Interviewer: The site on this DNA-entry nuclease from Bacillales mixes greasy leucines and tyrosines with acidic and basic side chains, spread over helices and loops. A nanobody has to cover the nonpolar parts without stranding the charges beside them.

The target sequence is: MEVQYDMQGRMKYHPDYHPNHKKPYTTKELAYICKYYGFGKVKGIALSLGRTETTIRQLVNALRKNGTFEKYKAMRDE

The starting nanobody is: QVQLQESGGGLVQAGGSLRLSCAASGSTSSILGMGWYRQAPGKQREFVAISFDERLNYAGSVKGRFTISRDNAKNTVYLQMNSLEPEDTAVYYCNVDTLSRQYWGQGTQVTVSA

Modelled complex:
Amino acid sequence: MEVQYDMQGRMKYHPDYHPNHKKPYTTKELAYICKYYGFGKVKGIALSLGRTETTIRQLVNALRKNGTFEKYKAMRDE
Amino acid sequence: QVQLQESGGGLVQAGGSLRLSCAASGSTSSILGMGWYRQAPGKQREFVAISFDERLNYAGSVKGRFTISRDNAKNTVYLQMNSLEPEDTAVYYCNVDTLSRQYWGQGTQVTVSA
């Protein structure tokens, strides 16, 4: 499969680059996403989790709509 | 806070292998991800591989040649680099992520000669 990019230069889904695509998120992944999302780090989050930037943004939008974003953002290191 | 100790770099001929290690100490119970980035002269630092919460990811350029593994009991991440090419020449940096901050090692030089 050839690597493709959208108009913003974000890599589209590719199985060799996004191995965790469509896998359920763990609580640690959700906390990590929500902690780092607001600092312009979506590309870094995507690399760390093996998922696309678009998927990360869509997840955050869903977490904000269902009211759980702040719960995950407030989780602490243990 | 977390302290990192990297080892395993060096000079190798193309087609050879090296194994990098990075041991974390200090507040290690907070560690979520351990991985590797690299930076060649005159280029931006680029992602190589990470182990995050039991899941792995690799840069496309190293997939199939490099293997990341992690020993949680020792808080140590390893990068087994096989079939090395001159284009793999770079300073390799250990990266450790917690919920509060990211930590970086001092870097270890890997040089692959033709």
């Amino acid at each position: 499969m050839e690597v493709q990019y959208d108009m913003q230069g974000r890599m589209k889904y590719h199985p060799d680059y996004h191995p965790n695509h469509k896998k359920p998120y763990t609580t640690k992944e959700l906390a990590y996403i929500c902690k780092y999302y607001g600092f312009g780090k979506v590309k870094g989050i995507a690399l760390s989790l093996g998922r696309t930037e678009t998927t990360i943004r869509q997840l955050v939008n869903a977490l904000r709509k269902n009211g759980t974003f702040e719960k995950y953002k407030a989780m602490r290191d243990e | 806070q977390v302290q990192l100790q990297e080892s395993g770099g060096g000079l190798v001929q193309a087609g050879g292998s090296l194994r990098l290690s990075c041991a974390a100490s200090g507040s290690t119970s907070s560690i979520l991800g351990m991985g590797w980035y690299r930076q060649a002269p005159g280029k931006q630092r680029e992602f190589v591989a990470i182990s995050f919460d039991e899941r792995l990811n690799y840069a496309g350029s190293v997939k199939g040649r490099f293997t990341i593994s992690r020993d949680n009991a020792k808080n140590t991440v390893y990068l087994q680099m096989n079939s090395l090419e001159p284009e793999d020449t770079a300073v390799y940096y250990c990266n450790v992520d917690t919920l509060s901050r990211q930590y970086w090692g001092q870097g270890t030089q890997v040089t692959v000669s033709a």

How should we read the comparisons?

Designer: Every structure and every effect on binding here is computed, not measured. Each step is compared with the parent, meaning the best design so far. Numbering runs sequentially along each chain and follows no antibody scheme.

Interviewer: The first step is N57F, in the binder's CDR2. How does it fare?

Designer: It ranks far lower. In the parent, N57 lies against the target's P19 and G50 and hydrogen bonds to the backbone of L47. Phenylalanine cannot make that bond and needs more room. The variant has no reliable predicted placement, so either explanation is an inference from the parent.

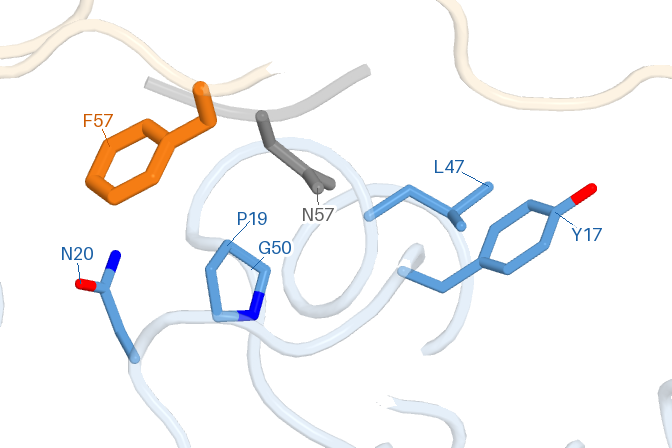
The N57F change near target P19, L47 and G50, with the old side chain in gray, the new one in orange and target residues in blue. Here and below, any dashes link polar atoms that lie close in one sampled model; the description keeps to bonds found in a majority of the models.

Interviewer: What about D53S+T98H, spanning CDR2 and CDR3?

Designer: That is a predicted loss. The binder's D53 hydrogen bonds to target T26 and rests against K28, while its T98 makes a backbone bond to target Y36. The new contacts are uncertain. Removing an acid beside a lysine may hurt, but the histidine could also be responsible.

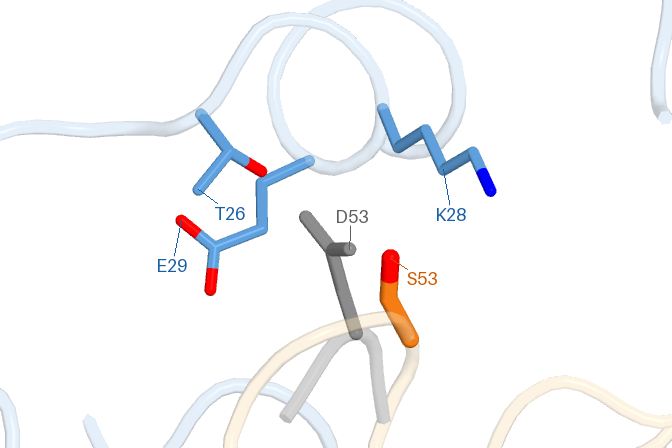
D53S with target T26, K28 and E29.

Interviewer: And L56G+N57Y, both in CDR2?

Designer: The pair ranks far below the parent. The binder's L56 only grazes target P19 and N20, though glycine there could loosen the loop. Tyrosine at 57 again replaces a small amide with a ring. No dependable complex emerges, but the result resembles that of N57F.

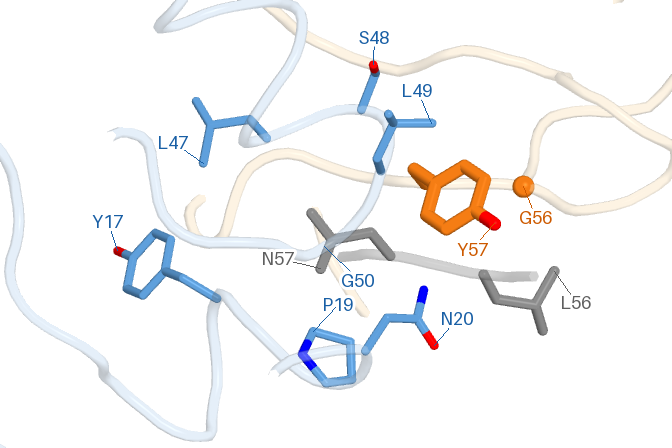
L56G+N57Y near target P19, N20, L47 and G50.

Interviewer: How does I50Y+D53N compare?

Designer: It ranks lower. The binder's I50, also in CDR2, sits against target S48, where tyrosine may be too bulky. Asparagine at 53 keeps roughly the shape of aspartate but drops its charge. The variant's position is unresolved, and the two effects cannot be separated.

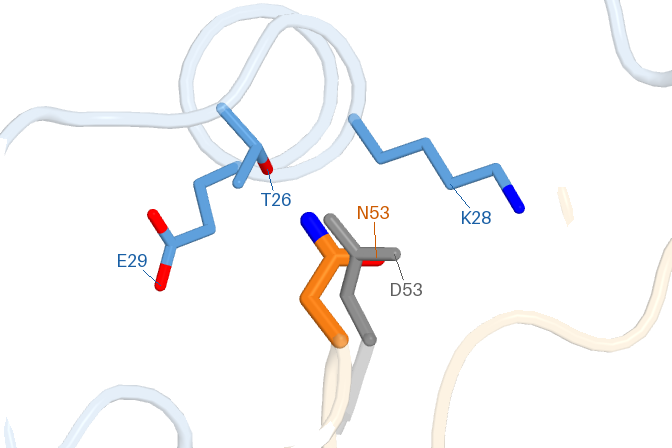
D53N laid onto the parent's pose, beside target T26, K28 and E29.

Interviewer: What happens with S30H+L99M, in CDR1 and CDR3?

Designer: A loss is predicted. The binder's S30 touches target D77. Its L99 nestles among target A31, Y32, K35, R76 and D77, with a backbone hydrogen bond to D77. Flexible methionine might fill that space less neatly, but there is no trustworthy model to check, and histidine may contribute.

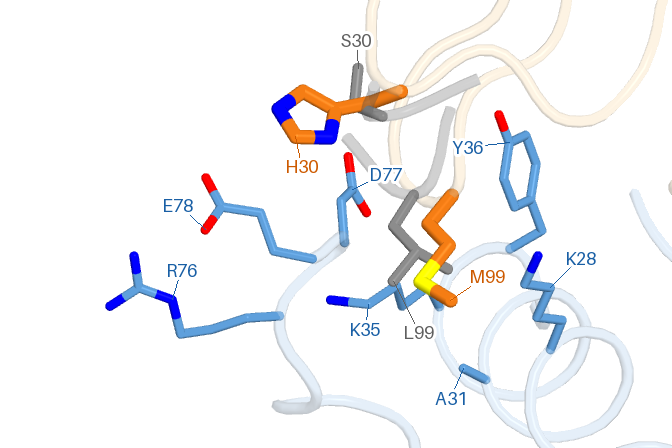
S30H+L99M near target A31, K35, R76 and D77.

Interviewer: And L99Y on its own?

Designer: It ranks lower, with no clear binding geometry. Leucine offers a compact nonpolar surface to target A31 and to the hydrocarbon portions of neighbours such as K35. A long, flat phenol probably matches that space less well.

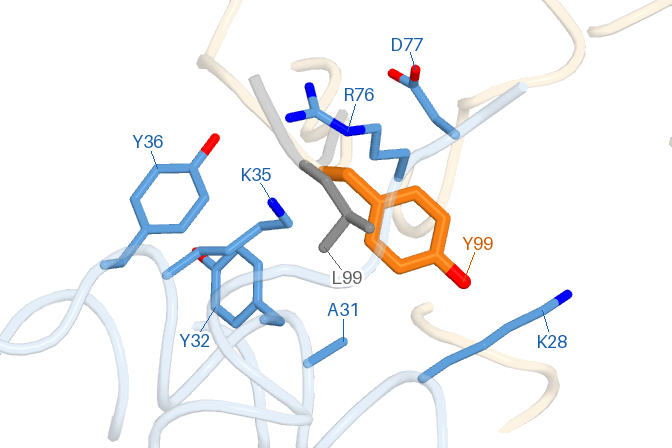
L99Y among target A31, Y32, K35 and D77.

Interviewer: Back in CDR2, what does R55S do?

Designer: It brings a predicted loss. The binder's R55 forms a salt bridge with target E29, hydrogen bonds to the backbone of P24 and lies along N20 and K23. The new contacts are unknown, but serine is presumably too short to replace these. Relieving possible repulsion from nearby target R51 apparently does not compensate.

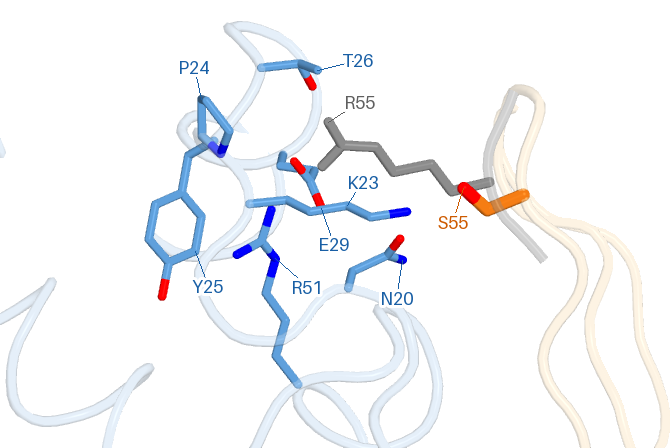
R55S with target N20, K23, P24, E29 and R51.

Interviewer: And R55G at the same position?

Designer: The predicted loss is large, and the binder cannot be placed with any certainty. Glycine gives up the same charge and reach toward target E29 and P24. It also frees the backbone, which may explain why it fares worse than serine.

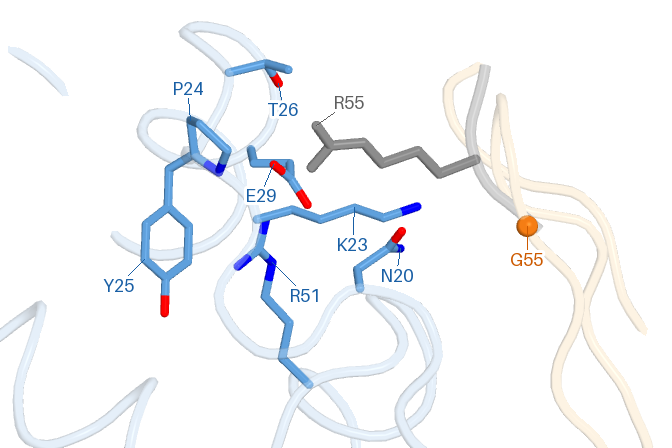
R55G with target N20, K23, P24, E29 and R51.

Interviewer: What comes of L99I?

Designer: The design ranks lower. Isoleucine has leucine's size and greasiness but branches closer to the backbone. Although its contacts are unresolved, the result suggests that shape matters in the space by target A31 and K35.

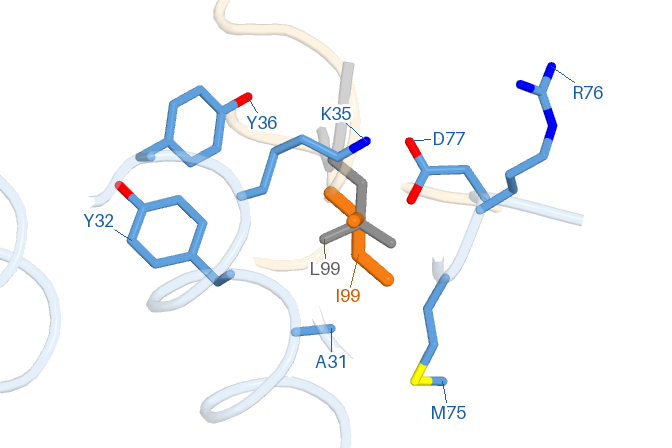
L99I among target A31, Y32, K35 and D77.

Interviewer: How about L99F?

Designer: It falls far below the parent, without a credible docked arrangement. As with tyrosine, a rigid ring seems a poor substitute for leucine between target A31, Y32 and K35. The contacts do not explain why phenylalanine does worse than tyrosine.

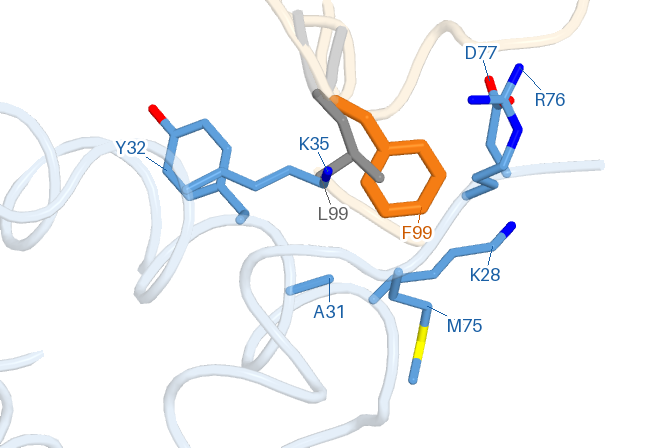
L99F beside target A31, Y32, K35 and R76.

Interviewer: What is the result of F52Y+D97Y, in CDR2 and CDR3?

Designer: A large predicted loss. The binder's F52 presses against target E29, Y32 and L49, and its D97 touches and hydrogen bonds to that same Y32. Adding a hydroxyl at one position and a ring at the other could crowd this tyrosine. The new arrangement is uncertain, and neither change can be blamed alone.

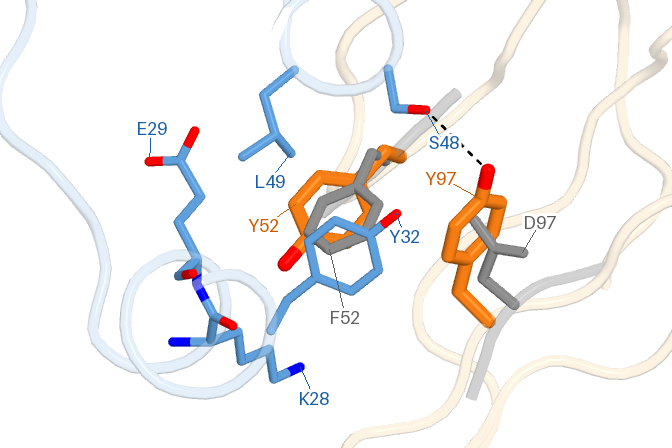
F52Y+D97Y around target E29, Y32 and L49.

Interviewer: And L56Y+Q102N, in the same two loops?

Designer: It ranks about level, so the parent stays. Tyrosine at binder position 56 skims target P19 and N20 just as leucine does. Shortening the binder's Q102 leaves only a glancing contact with target Y36. Neither original side chain seems essential, unless the effects cancel.

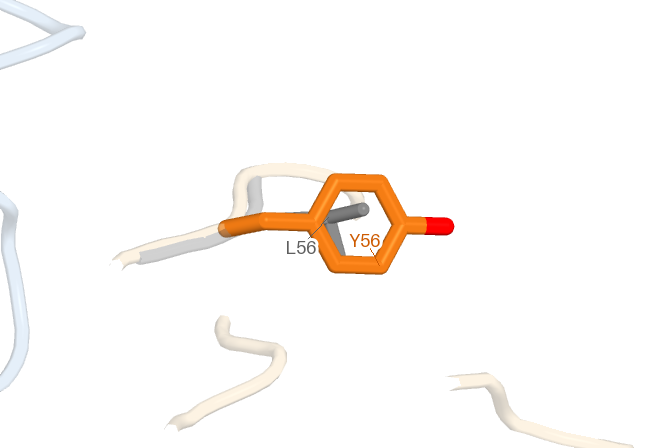
L56Y, with no target residue close enough to be drawn.

Interviewer: Where does S30Y+F52P land?

Designer: Far lower, with no settled placement. Proline removes the ring that meets target E29, Y32 and L49, and it constrains the CDR2 backbone. That is a plausible cause, although replacing the binder's small S30 with tyrosine beside target D77 could matter too.

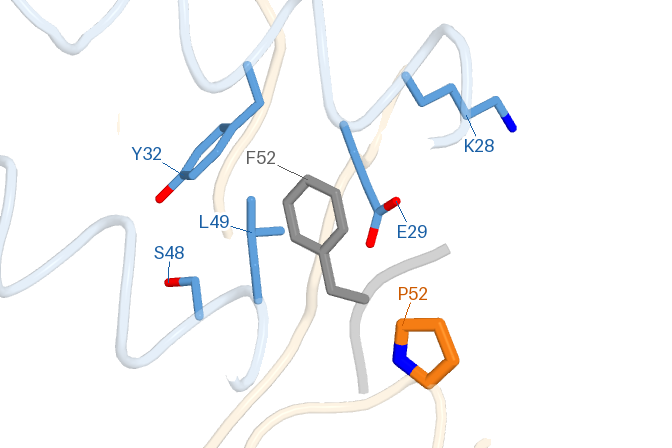
F52P laid onto the parent's pose, near target E29, Y32 and L49.

Interviewer: What does D53E do?

Designer: It ranks higher and becomes the parent. Glutamate keeps the negative charge and the hydrogen bond to target T26, though it loses the packing against K28 and comes near the like charge of E29.

Contacts also shift elsewhere. The binder's N57 lets go of target P19 and the L47 backbone, and bonds instead to N20 and the S48 backbone. The backbone of binder G60 gains a hydrogen bond to target Y17, while binder K63 loses its bond to the backbone of target D16. The predicted gain may come from this resettling around a longer side chain.

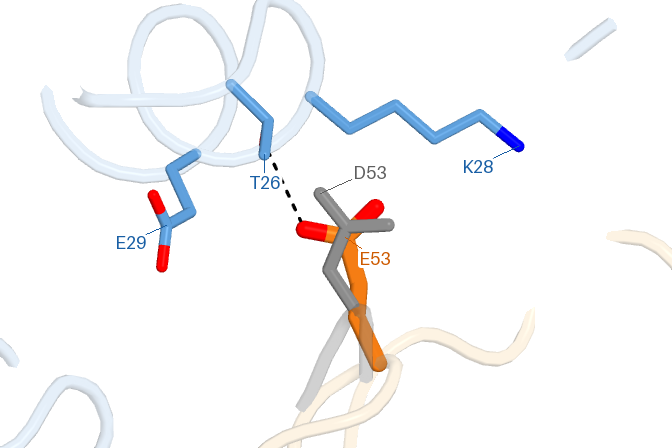
D53E with target T26, K28 and E29.

Interviewer: With E53 carried forward, how does L32W in CDR1 fare?

Designer: It gives a large predicted loss. In the starting complex, the binder's L32 fits against the target's K28 and Y32. Tryptophan is probably too big for that spot, though the prediction is too uncertain to show a clash.

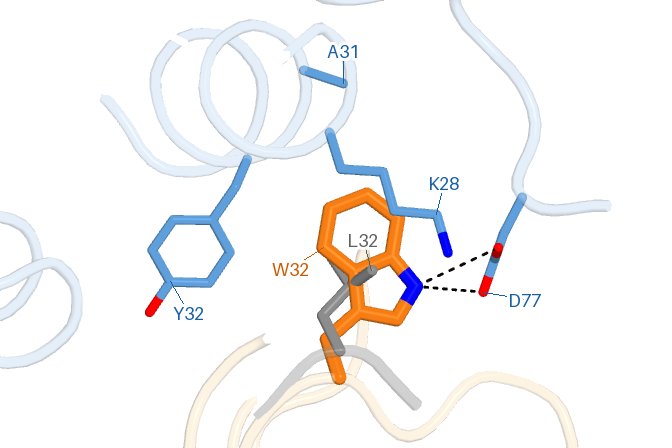
L32W near target K28, A31, Y32 and D77.

Interviewer: And E53K?

Designer: That ranks far lower, leaving the binding geometry in doubt. An acid that hydrogen bonds to target T26 becomes a base near target K28. One might expect target E29 to welcome it, but the variants at binder position 53 are all consistent with a preference for negative charge, perhaps because of K28.

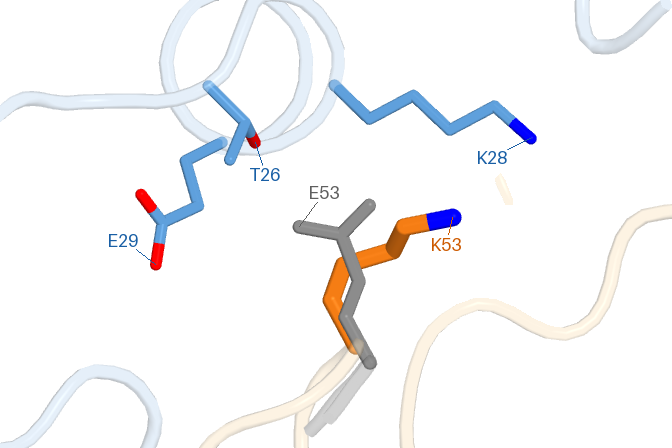
E53K laid onto the parent's pose, beside target T26, K28 and E29.

Interviewer: What happens with D97I+Q102E, both in CDR3?

Designer: The predicted gain is large, and both changes are carried forward. Isoleucine at 97 gives up the hydrogen bond to target Y32 but still lies against it, while the binder's L32 loses touch with that tyrosine. In the parent, Q102 rests on target Y36 and hydrogen bonds to K41, whereas E102 bonds to Y36 through its own backbone.

Covering an aromatic ring with isoleucine may be cheaper than stripping water from aspartate. Glutamate might also suit the nearby target K41, but no salt bridge is modelled. Neither change appears alone, so the credit belongs to the pair.

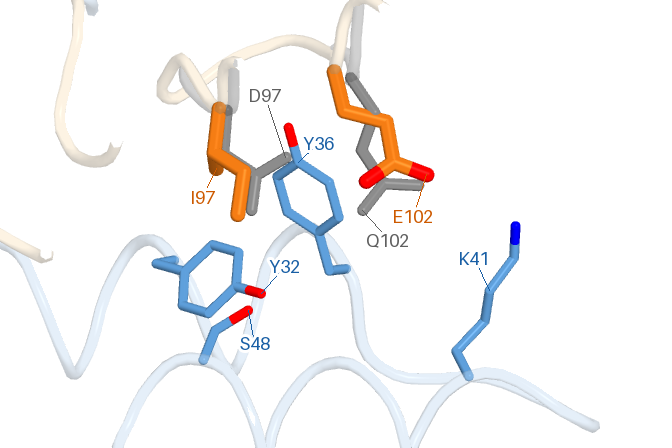
D97I+Q102E with target Y32, Y36, K41 and S48.

Interviewer: How does L99I do on this parent?

Designer: It ranks lower here too. The binder's L99 now contacts target A31, K35 and D77. Isoleucine keeps K35 and D77 and even adds a backbone hydrogen bond to D77, but it no longer reaches A31. That suggests the nonpolar fit is worth more than the extra bond.

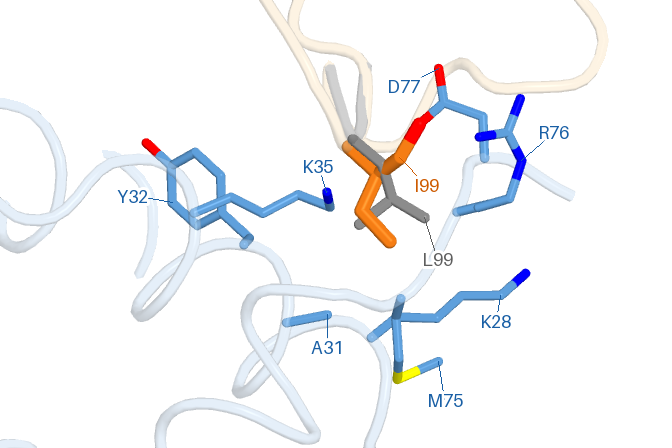
L99I among target A31, K35 and D77.

Interviewer: And N57Y+L99G?

Designer: A large loss is predicted, with no reliable picture of the complex. Tyrosine replaces the binder amide that bonds to target N20 and the S48 backbone beside G50. Glycine deletes the side chain that meets target A31, K35 and D77. Either could be costly, given the other variants at these positions.

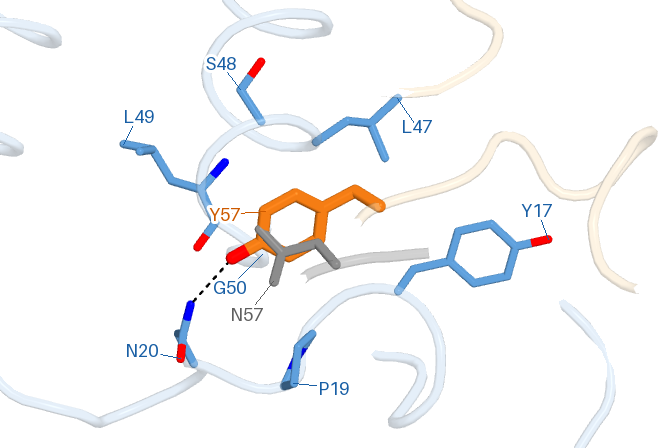
N57Y near target N20, S48 and G50.

Interviewer: Which design is best overall?

Designer: The one carrying D53E+D97I+Q102E. It ranks far higher than the start, and its interface is predicted with moderate confidence.

Its sequence is: QVQLQESGGGLVQAGGSLRLSCAASGSTSSILGMGWYRQAPGKQREFVAISFEERLNYAGSVKGRFTISRDNAKNTVYLQMNSLEPEDTAVYYCNVITLSREYWGQGTQVTVSA

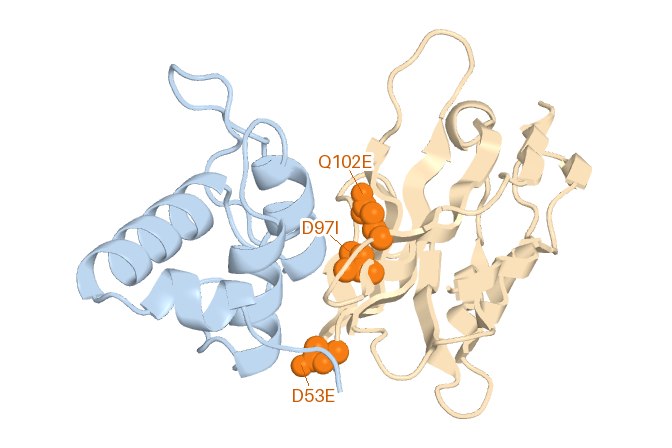
The whole final complex, with the target in pale blue, the binder in pale orange and the side chains of D53E+D97I+Q102E as orange spheres.

Interviewer: So what does this target want from a binder?

Designer: In CDR2, the predictions favor specific polar side chains. These are arginine at 55 to reach target E29 and the P24 backbone, asparagine at 57 to bond with target N20 and the S48 backbone, and an acid at 53, preferably glutamate. In the final model, that glutamate lies against target K28 and no longer bonds to T26.

Around target A31 and Y32, they favor nonpolar side chains of matching shape: leucine at binder positions 99 and 32, phenylalanine at 52, and isoleucine at 97 together with glutamate at 102. The evidence for 52, 97 and 102 comes only from paired changes. The CDR3 backbone at 98, 101 and 102 bonds to target Y36, and the binder's framework residues F47, G60 and K63 meet target L47, Y17 and D16 respectively, though no step changes the framework.

The predictions argue against aromatic rings at binder positions 32, 57 and 99, isoleucine at 99, a positive charge at 53, and cutting back the arginine at 55.